# Fitting a nanobody to an alpha/beta barrel protein

The surface this nanobody covers is mostly helix, bordered by a few strand residues and a loop, and it mixes charged, polar and hydrophobic side chains. It belongs to a stress responsive alpha/beta barrel protein from Lachnospiraceae.

Target sequence: MVKHIVLWKFQEQLDPQQRKEAGEKMREILEPLKEVIPGVISLRIETDSLDGSNRDVMLFGEYESEEALNNYAVHPAHVEAGKYVRSVTCERACFDYQVREG

Starting nanobody: QGQLVESGGGLVQPGGSLRLSCADAGDNFSEYYKAWYRQAPGKERELVARIKSDGSTEYADFVKGRFTISRDNAKSTLYLQMNSLKPEDTAMYYCAREVVNDWEGIQRTNWGQGTRVTVSA

A model of the two together, with the target as the first chain:
């Protein structure tokens, strides 16, 4: 099982209401992808960061394998959703890892 | 991830032609970017040609119209037609499956074992 963590900031020009709307829309377009893309175990968007966070929104994903993560990354449904995400976010950071047993 | 297997390399005279093939055993062949890279002795691995998921292509400047990348999605096979070969094209040629997203470009590259091309002067 592979985990995929992505962190972003919202783009500077978004005011607080636009950021709230963007976070909700990201949730609406990304979380359902687990129902469309084979090999995706779970997808979660988090937008309620605590003070001290240096990012505004997080995606947490779980996949059956590294191949499943790669297939997700290139899947047309994910690519389409990414167009919106890129239009509202910046400073993307990503950390992918294999789950250890024990 | 499924294995990439190159074939079609060999010894050829200057001005000759070779066709490289790469069988890609993975799922979703057409959704990945595919590329040929090469590495000559003492040099870094360099891009030769890429075919994107939408079918568009990119070529390194040194190709100058001599090579053509193509794919057969039904057979999950990538090709490189190499014409007008020169001694400086001598290298190990690698097939690559590129995991690309619109945010950061290439996230990961999966490599084949390579096929040797020798152009003897």
């Amino acid at each position: 099982m592979v985990k995929h963590i992505v962190l972003w900031k919202f783009q500077e020009q978004l005011d607080p209401q636009q950021r709230k709307e963007a976070g909700e829309k990201m949730r609406e377009i990304l979380e359902p992808l687990k129902e469309v893309i084979p090999g995706v175990i779970s997808l979660r968007i988090e937008t309620d960061s605590l003070d001290g966070s240096n990012r505004d929104v997080m995606l947490f994903g779980e996949y059956e394998s590294e191949e499943a993560l790669n297939n997700y990354a290139v899947h047309p449904a994910h690519v389409e959703a990414g167009k919106y995400v890129r239009s509202v976010t910046c400073e993307r950071a990503c950390f992918d890892y294999q789950v250890r047993e024990g | 991830q499924g294995q990439l297997v190159e074939s079609g390399g060999g010894l050829v005279q200057p001005g000759g032609s070779l066709r490289l093939s790469c069988a890609d055993a993975g799922d979703n062949f057409s959704e990945y970017y595919k590329a040929w890279y090469r590495q000559a002795p003492g040099k870094e691995r360099e891009l030769v040609a890429r075919i994107k998921s939408d079918g568009s292509t990119e070529y390194a400047d040194f190709v100058k119209g001599r090579f053509t990348i193509s794919r057969d999605n039904a057979k999950s096979t990538l090709y490189l037609q190499m014409n007008s070969l020169k001694p400086e094209d001598t290298a190990m040629y690698y097939c690559a499956r590129e995991v690309v997203n619109d945010w950061e470009g290439i996230q990961r590259t999966n490599w084949g074992q390579g096929t040797r091309v020798t152009v003897s002067a």

All structures and outcomes here are predictions from a structural model, plausible but never checked by experiment. Residues are numbered sequentially along each chain, without an antibody numbering scheme. Each trial makes substitutions in the working design, the best nanobody so far, and is compared with it.

## 1. What do N28S and E104D do together?

They give a predicted loss. In the starting nanobody, N28 in CDR1 hydrogen bonds to target N71, while E104 in CDR3 rests against target R92 and forms a salt bridge with it. The variant has no reliable placement on the target. Both new side chains are shorter and may fall short of their partners, though neither can be blamed individually.

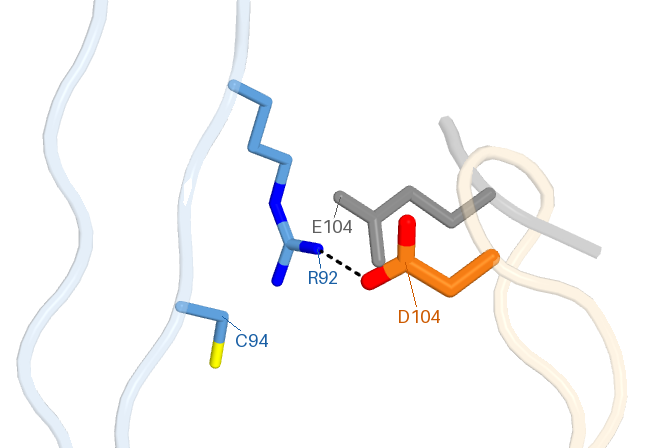
E104D beside target R92 and C94, with the old side chain in gray, the new one in orange and target residues in blue. Only one of the repeated predictions is pictured each time, with dashes for its possible hydrogen bonds; the text counts only contacts that most of the models share.

## 2. How does Q107Y fare?

With Q107Y, the nanobody is less likely to bind, by the model. Its Q107, in CDR3, only grazes target A73 and R92. Tyrosine offers a larger, aromatic surface, but the variant's position is uncertain, and the light original contacts do not explain the loss.

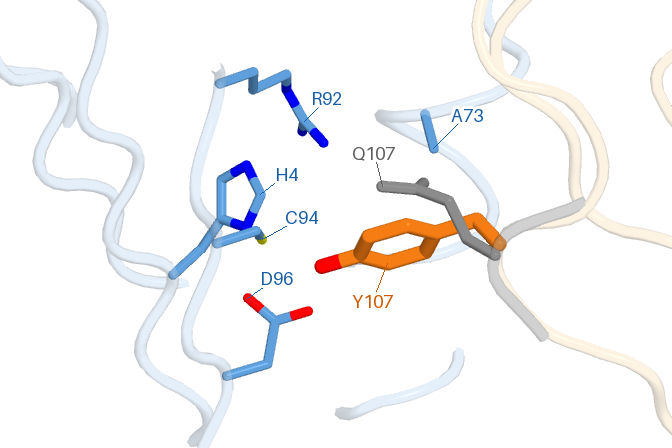
Q107Y overlaid on the earlier design's pose, near target H4, A73, R92, C94 and D96.

## 3. What about Q107R?

Q107R is also a predicted loss, so the start remains the working design. Arginine would put a positive charge where glutamine brushes the positive target R92. Repulsion is possible, but there is no dependable complex to confirm it, and it would not account for the tyrosine result.

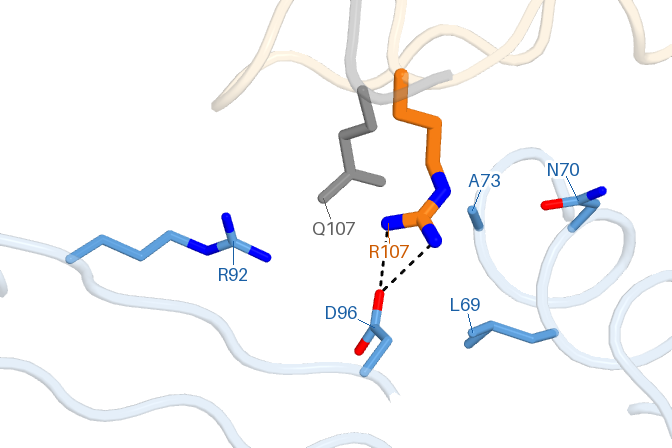
Q107R with target L69, N70, A73, R92 and D96.

## 4. What happens when D102V accompanies Q107Y?

The pair brings a large predicted gain and becomes the working design. In CDR3, D102 only skims target V79 and R86, whereas V102 settles against target G82 and R86 and uses its backbone to hydrogen bond to R86. Binder Y107 merely brushes target A73.

Elsewhere, binder D27 gains a backbone hydrogen bond to target E67, and binder N28 packs against target N71. Binder W103 and E104 lose their packing with target H78 and R92, respectively.

Since Q107Y alone is a loss, D102V makes the difference, at least with Y107 present. Glycine has no side chain, so target G82 probably leaves a shallow patch on the helix that valine covers well.

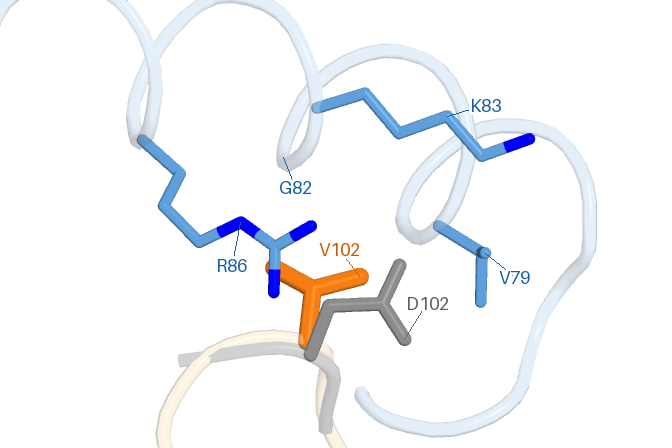
D102V beside target V79, G82, K83 and R86.

## 5. Where do N101S and V102D lead?

This variant is far less likely to bind, by the model. Binder N101, in CDR3, lightly touches target R92, and V102 covers target G82. With both replaced, no convincing complex emerges. Losing the valine's packing is a plausible cause, but this trial cannot separate the substitutions.

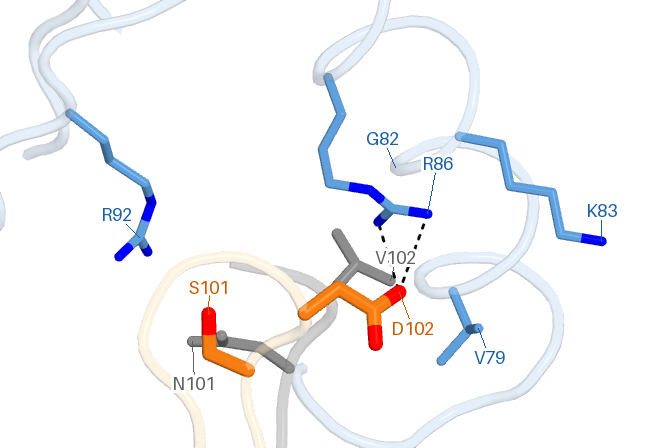
V102D and N101S with target V79, G82, K83, R86 and R92.

## 6. What does V102E do?

V102E causes a large predicted loss. Glutamate could in principle pair with target R86, yet the model cannot place the variant with confidence. A long, charged side chain is probably a poor replacement for valine's compact hydrophobic contact with target G82.

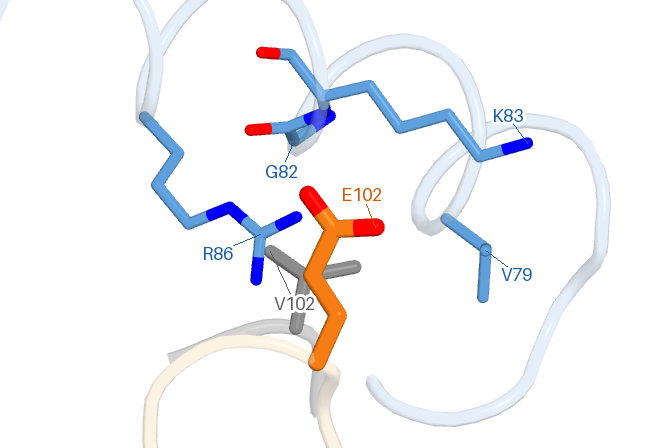
V102E overlaid on the earlier design's pose, near target V79, G82, K83 and R86.

## 7. How does N101S fare alone?

By itself, N101S produces a large predicted loss, so it could account for much of trial 5. Asparagine's faint contact with target R92 does not explain why serine leaves the complex unresolved. Perhaps N101 helps hold CDR3 in shape.

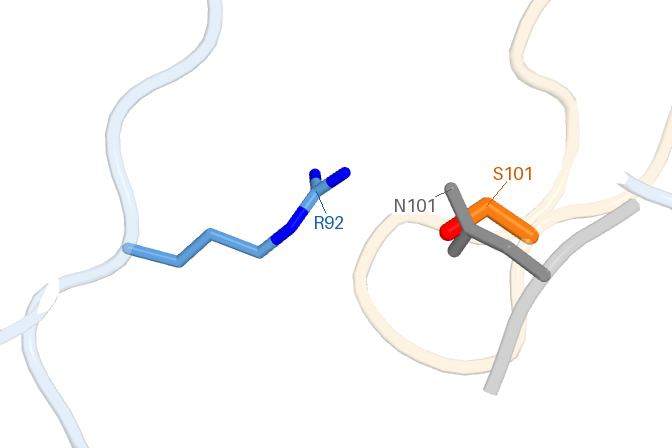
N101S next to target R92.

## 8. What difference does V102I make?

The model finds V102I much less likely to bind. Isoleucine keeps valine's packing against target G82 and R86, along with the backbone hydrogen bond. Farther away, binder R108 gains contact with target E66, while binder D27 loses its backbone bond to target E67. These shifts hardly explain so large a loss, though the extra carbon may alter how the nanobody sits.

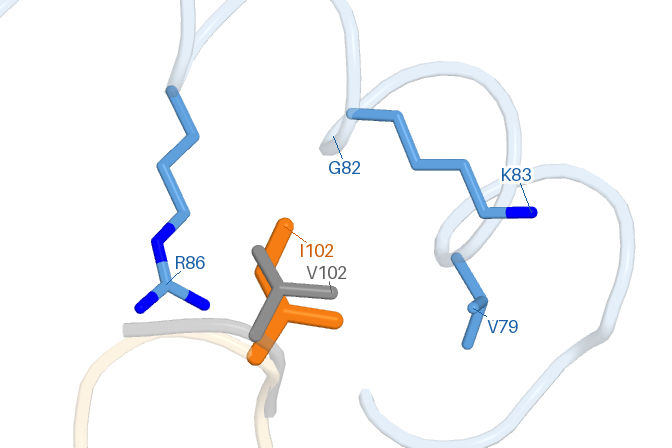
V102I with target V79, G82, K83 and R86.

## 9. What comes of D27K with V102E?

The result is a large predicted loss. Binder D27, in CDR1, bonds through its backbone to target E67, with their negative charges close together. Lysine could ease that repulsion, but the variant has no trustworthy placement. V102E is already costly alone, so the effect of D27K stays unknown.

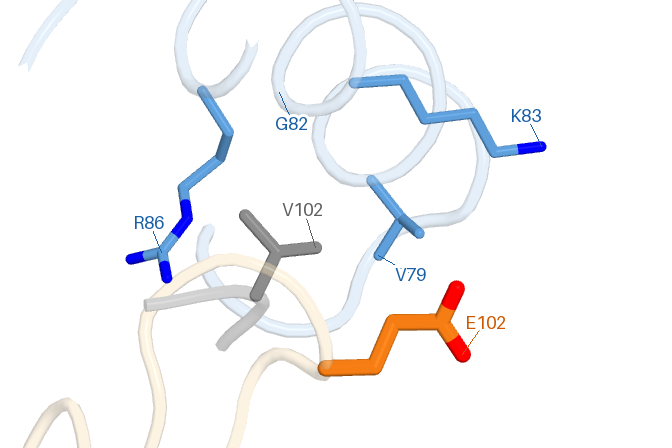
V102E beside target V79, G82, K83 and R86.

## 10. How does Y32L affect the design?

Y32L makes binding far less likely, by the model. In CDR1, Y32 lies against target N70 and V74 and hydrogen bonds to the target backbone at N70 and N71, as well as to the N71 side chain. Leucine lacks both ring and hydroxyl, which may be why no clear binding arrangement appears.

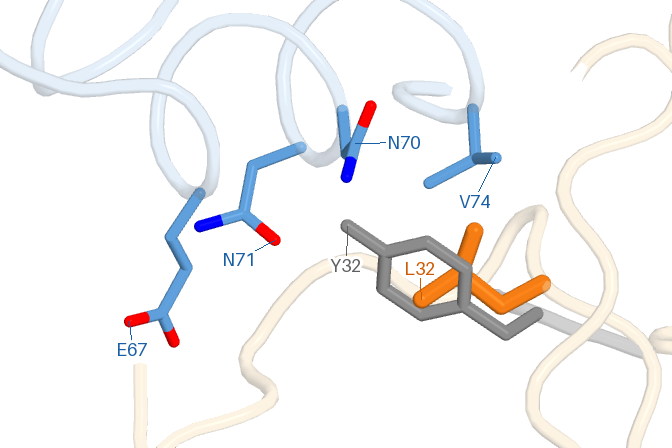
Y32L overlaid on the earlier design's pose, near target E67, N70, N71 and V74.

## 11. What about V102L?

A large predicted loss follows V102L, and no reliable complex shows what replaces valine's contacts with target G82 and R86. Leucine is hydrophobic too, but it is longer and branches farther from the backbone. Together with V102I, this suggests that size and shape matter here.

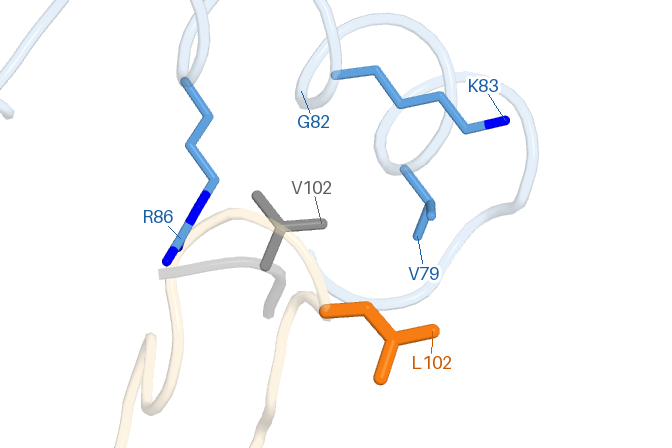
V102L with target V79, G82, K83 and R86.

## 12. How do V102D and E104D combine?

Together they are a predicted loss. Binder D102 touches target R86 and forms a salt bridge with it, and binder D104 keeps the salt bridge to target R92. However, the backbone bonds to target R86 and E67 disappear, and neither binder position 102 nor W103 now packs against target G82. The new charge pair apparently does not make up for the looser fit.

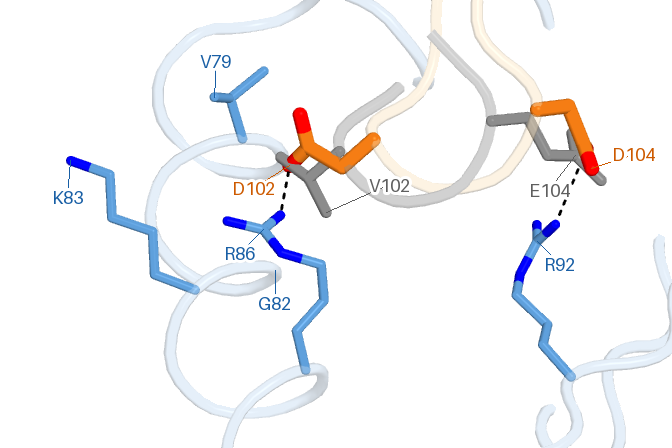
V102D and E104D with target V79, G82, K83, R86 and R92.

## 13. What does G26Y do?

G26Y yields a predicted gain and joins the working design. In CDR1, G26 scarcely reaches target E67, whereas Y26 lies against target E67 and N70 and hydrogen bonds to N70. A broad ring with a polar tip seems well suited to this polar stretch of helix.

Other contacts may contribute. Binder Y32 now packs against target N71, binder W103 regains target H78, and binder Y107 hydrogen bonds to target D96.

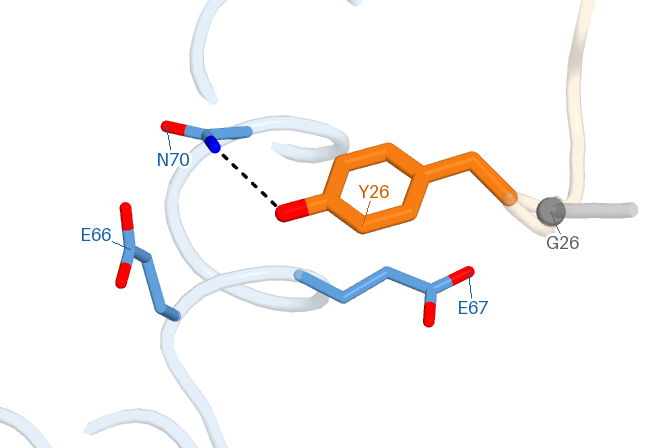
G26Y beside target E66, E67 and N70.

## 14. How does R108Y fare?

By the model, R108Y leaves the nanobody much less likely to bind. Its R108, in CDR3, hydrogen bonds to target N70 and forms a salt bridge with target D96. The tyrosine variant cannot be placed reliably, probably because a neutral ring cannot replace a long, positive side chain on this acidic patch.

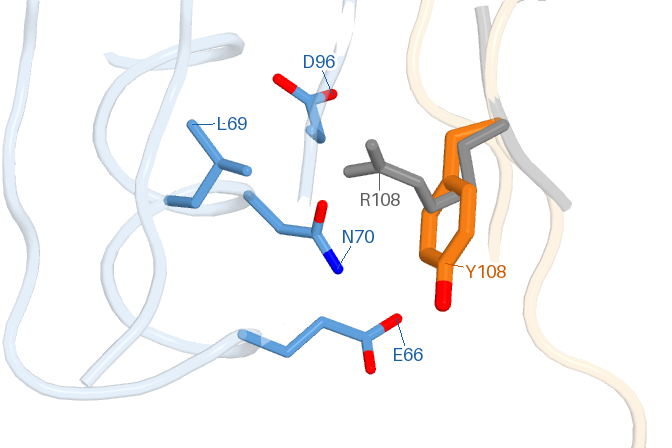
R108Y overlaid on the earlier design's pose, near target E66, L69, N70 and D96.

## 15. What difference does E31V make?

E31V is a predicted gain and is carried forward. In CDR1, E31 touches target V74 and P76, while V31 touches only V74. That surface is hydrophobic, so valine may suit it better than a charged group that prefers water.

Meanwhile, binder Y107 gains a hydrogen bond to target H4 and packing against target A73, and binder R108 meets target E66. Binder Y32 and V102 give up packing with target N71 and R86, respectively.

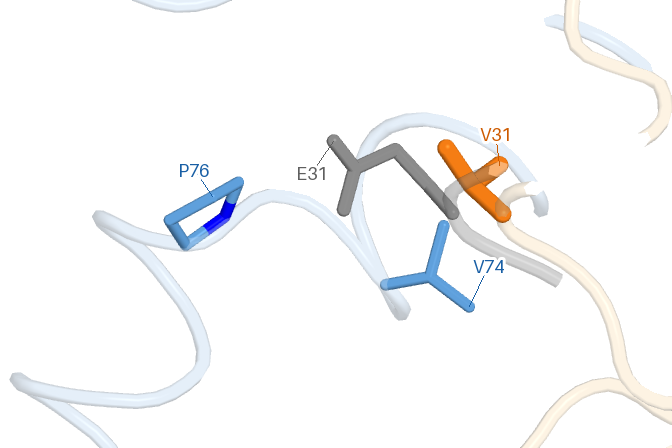
E31V with target V74 and P76.

## 16. What do Y26R and D27Y do together?

They bring a large predicted loss, and the working design stays as it is. Binder Y26 rests on target E67 and bonds to target N70, while binder D27 supplies a backbone bond to that same glutamate. The substitutions look compatible with its negative charge, yet the variant's placement is uncertain. Losing the ring at 26, adding bulk at 27, or both could be responsible.

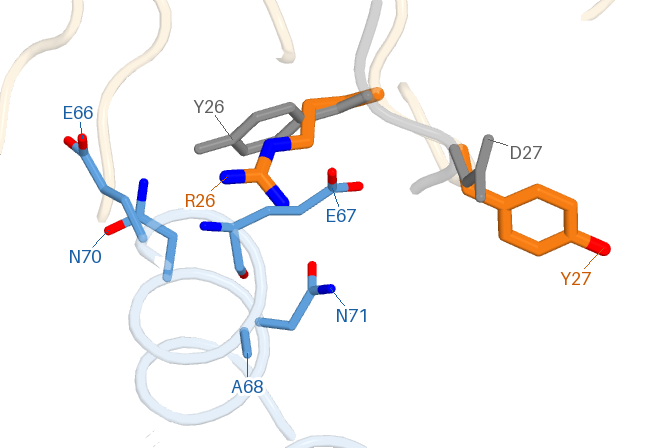
Y26R and D27Y overlaid on the earlier design's pose, near target E66, E67, A68, N70 and N71.

## What this target wants from a binder

The best design in the series carries G26Y, E31V, D102V and Q107Y, and the model rates it far more likely to bind than the start, with a confidently predicted interface.

Final sequence: QGQLVESGGGLVQPGGSLRLSCADAYDNFSVYYKAWYRQAPGKERELVARIKSDGSTEYADFVKGRFTISRDNAKSTLYLQMNSLKPEDTAMYYCAREVVNVWEGIYRTNWGQGTRVTVSA

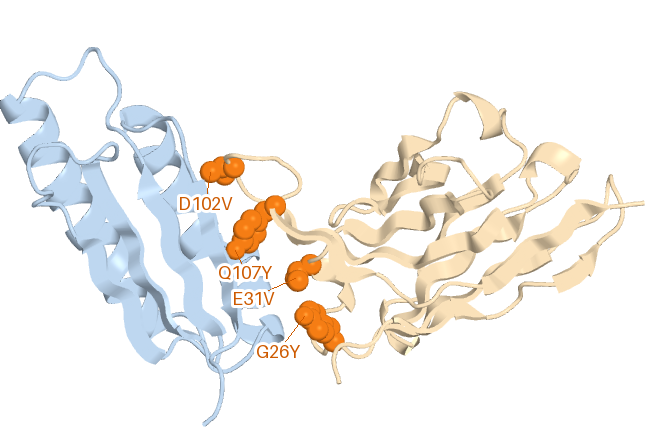
The whole final complex, with the target in pale blue, the binder in pale orange and side chains that differ from the start as orange spheres.

In CDR1, the predictions favor tyrosines at 26 and 32, which combine packing with hydrogen bonds around target E67, N70 and N71. They also favor a small hydrophobic residue at 31, facing target V74.

In CDR3, they favor valine at 102 over target G82, and arginine at 108 to pair with target E66 and D96. Binder W103, never varied, spreads across target H78, G82, V85, R86 and R92, and the acidic binder E104 pairs with that same R92. Binder Y107 reaches target strand residues H4, C94 and D96, although it is a predicted loss when introduced alone.

The predictions argue against larger or acidic side chains at binder position 102, serine at 101, leucine at 32, arginine at 107 and tyrosine at 108. Near target G82 and R86, a close fit appears to count for more than an opposite charge.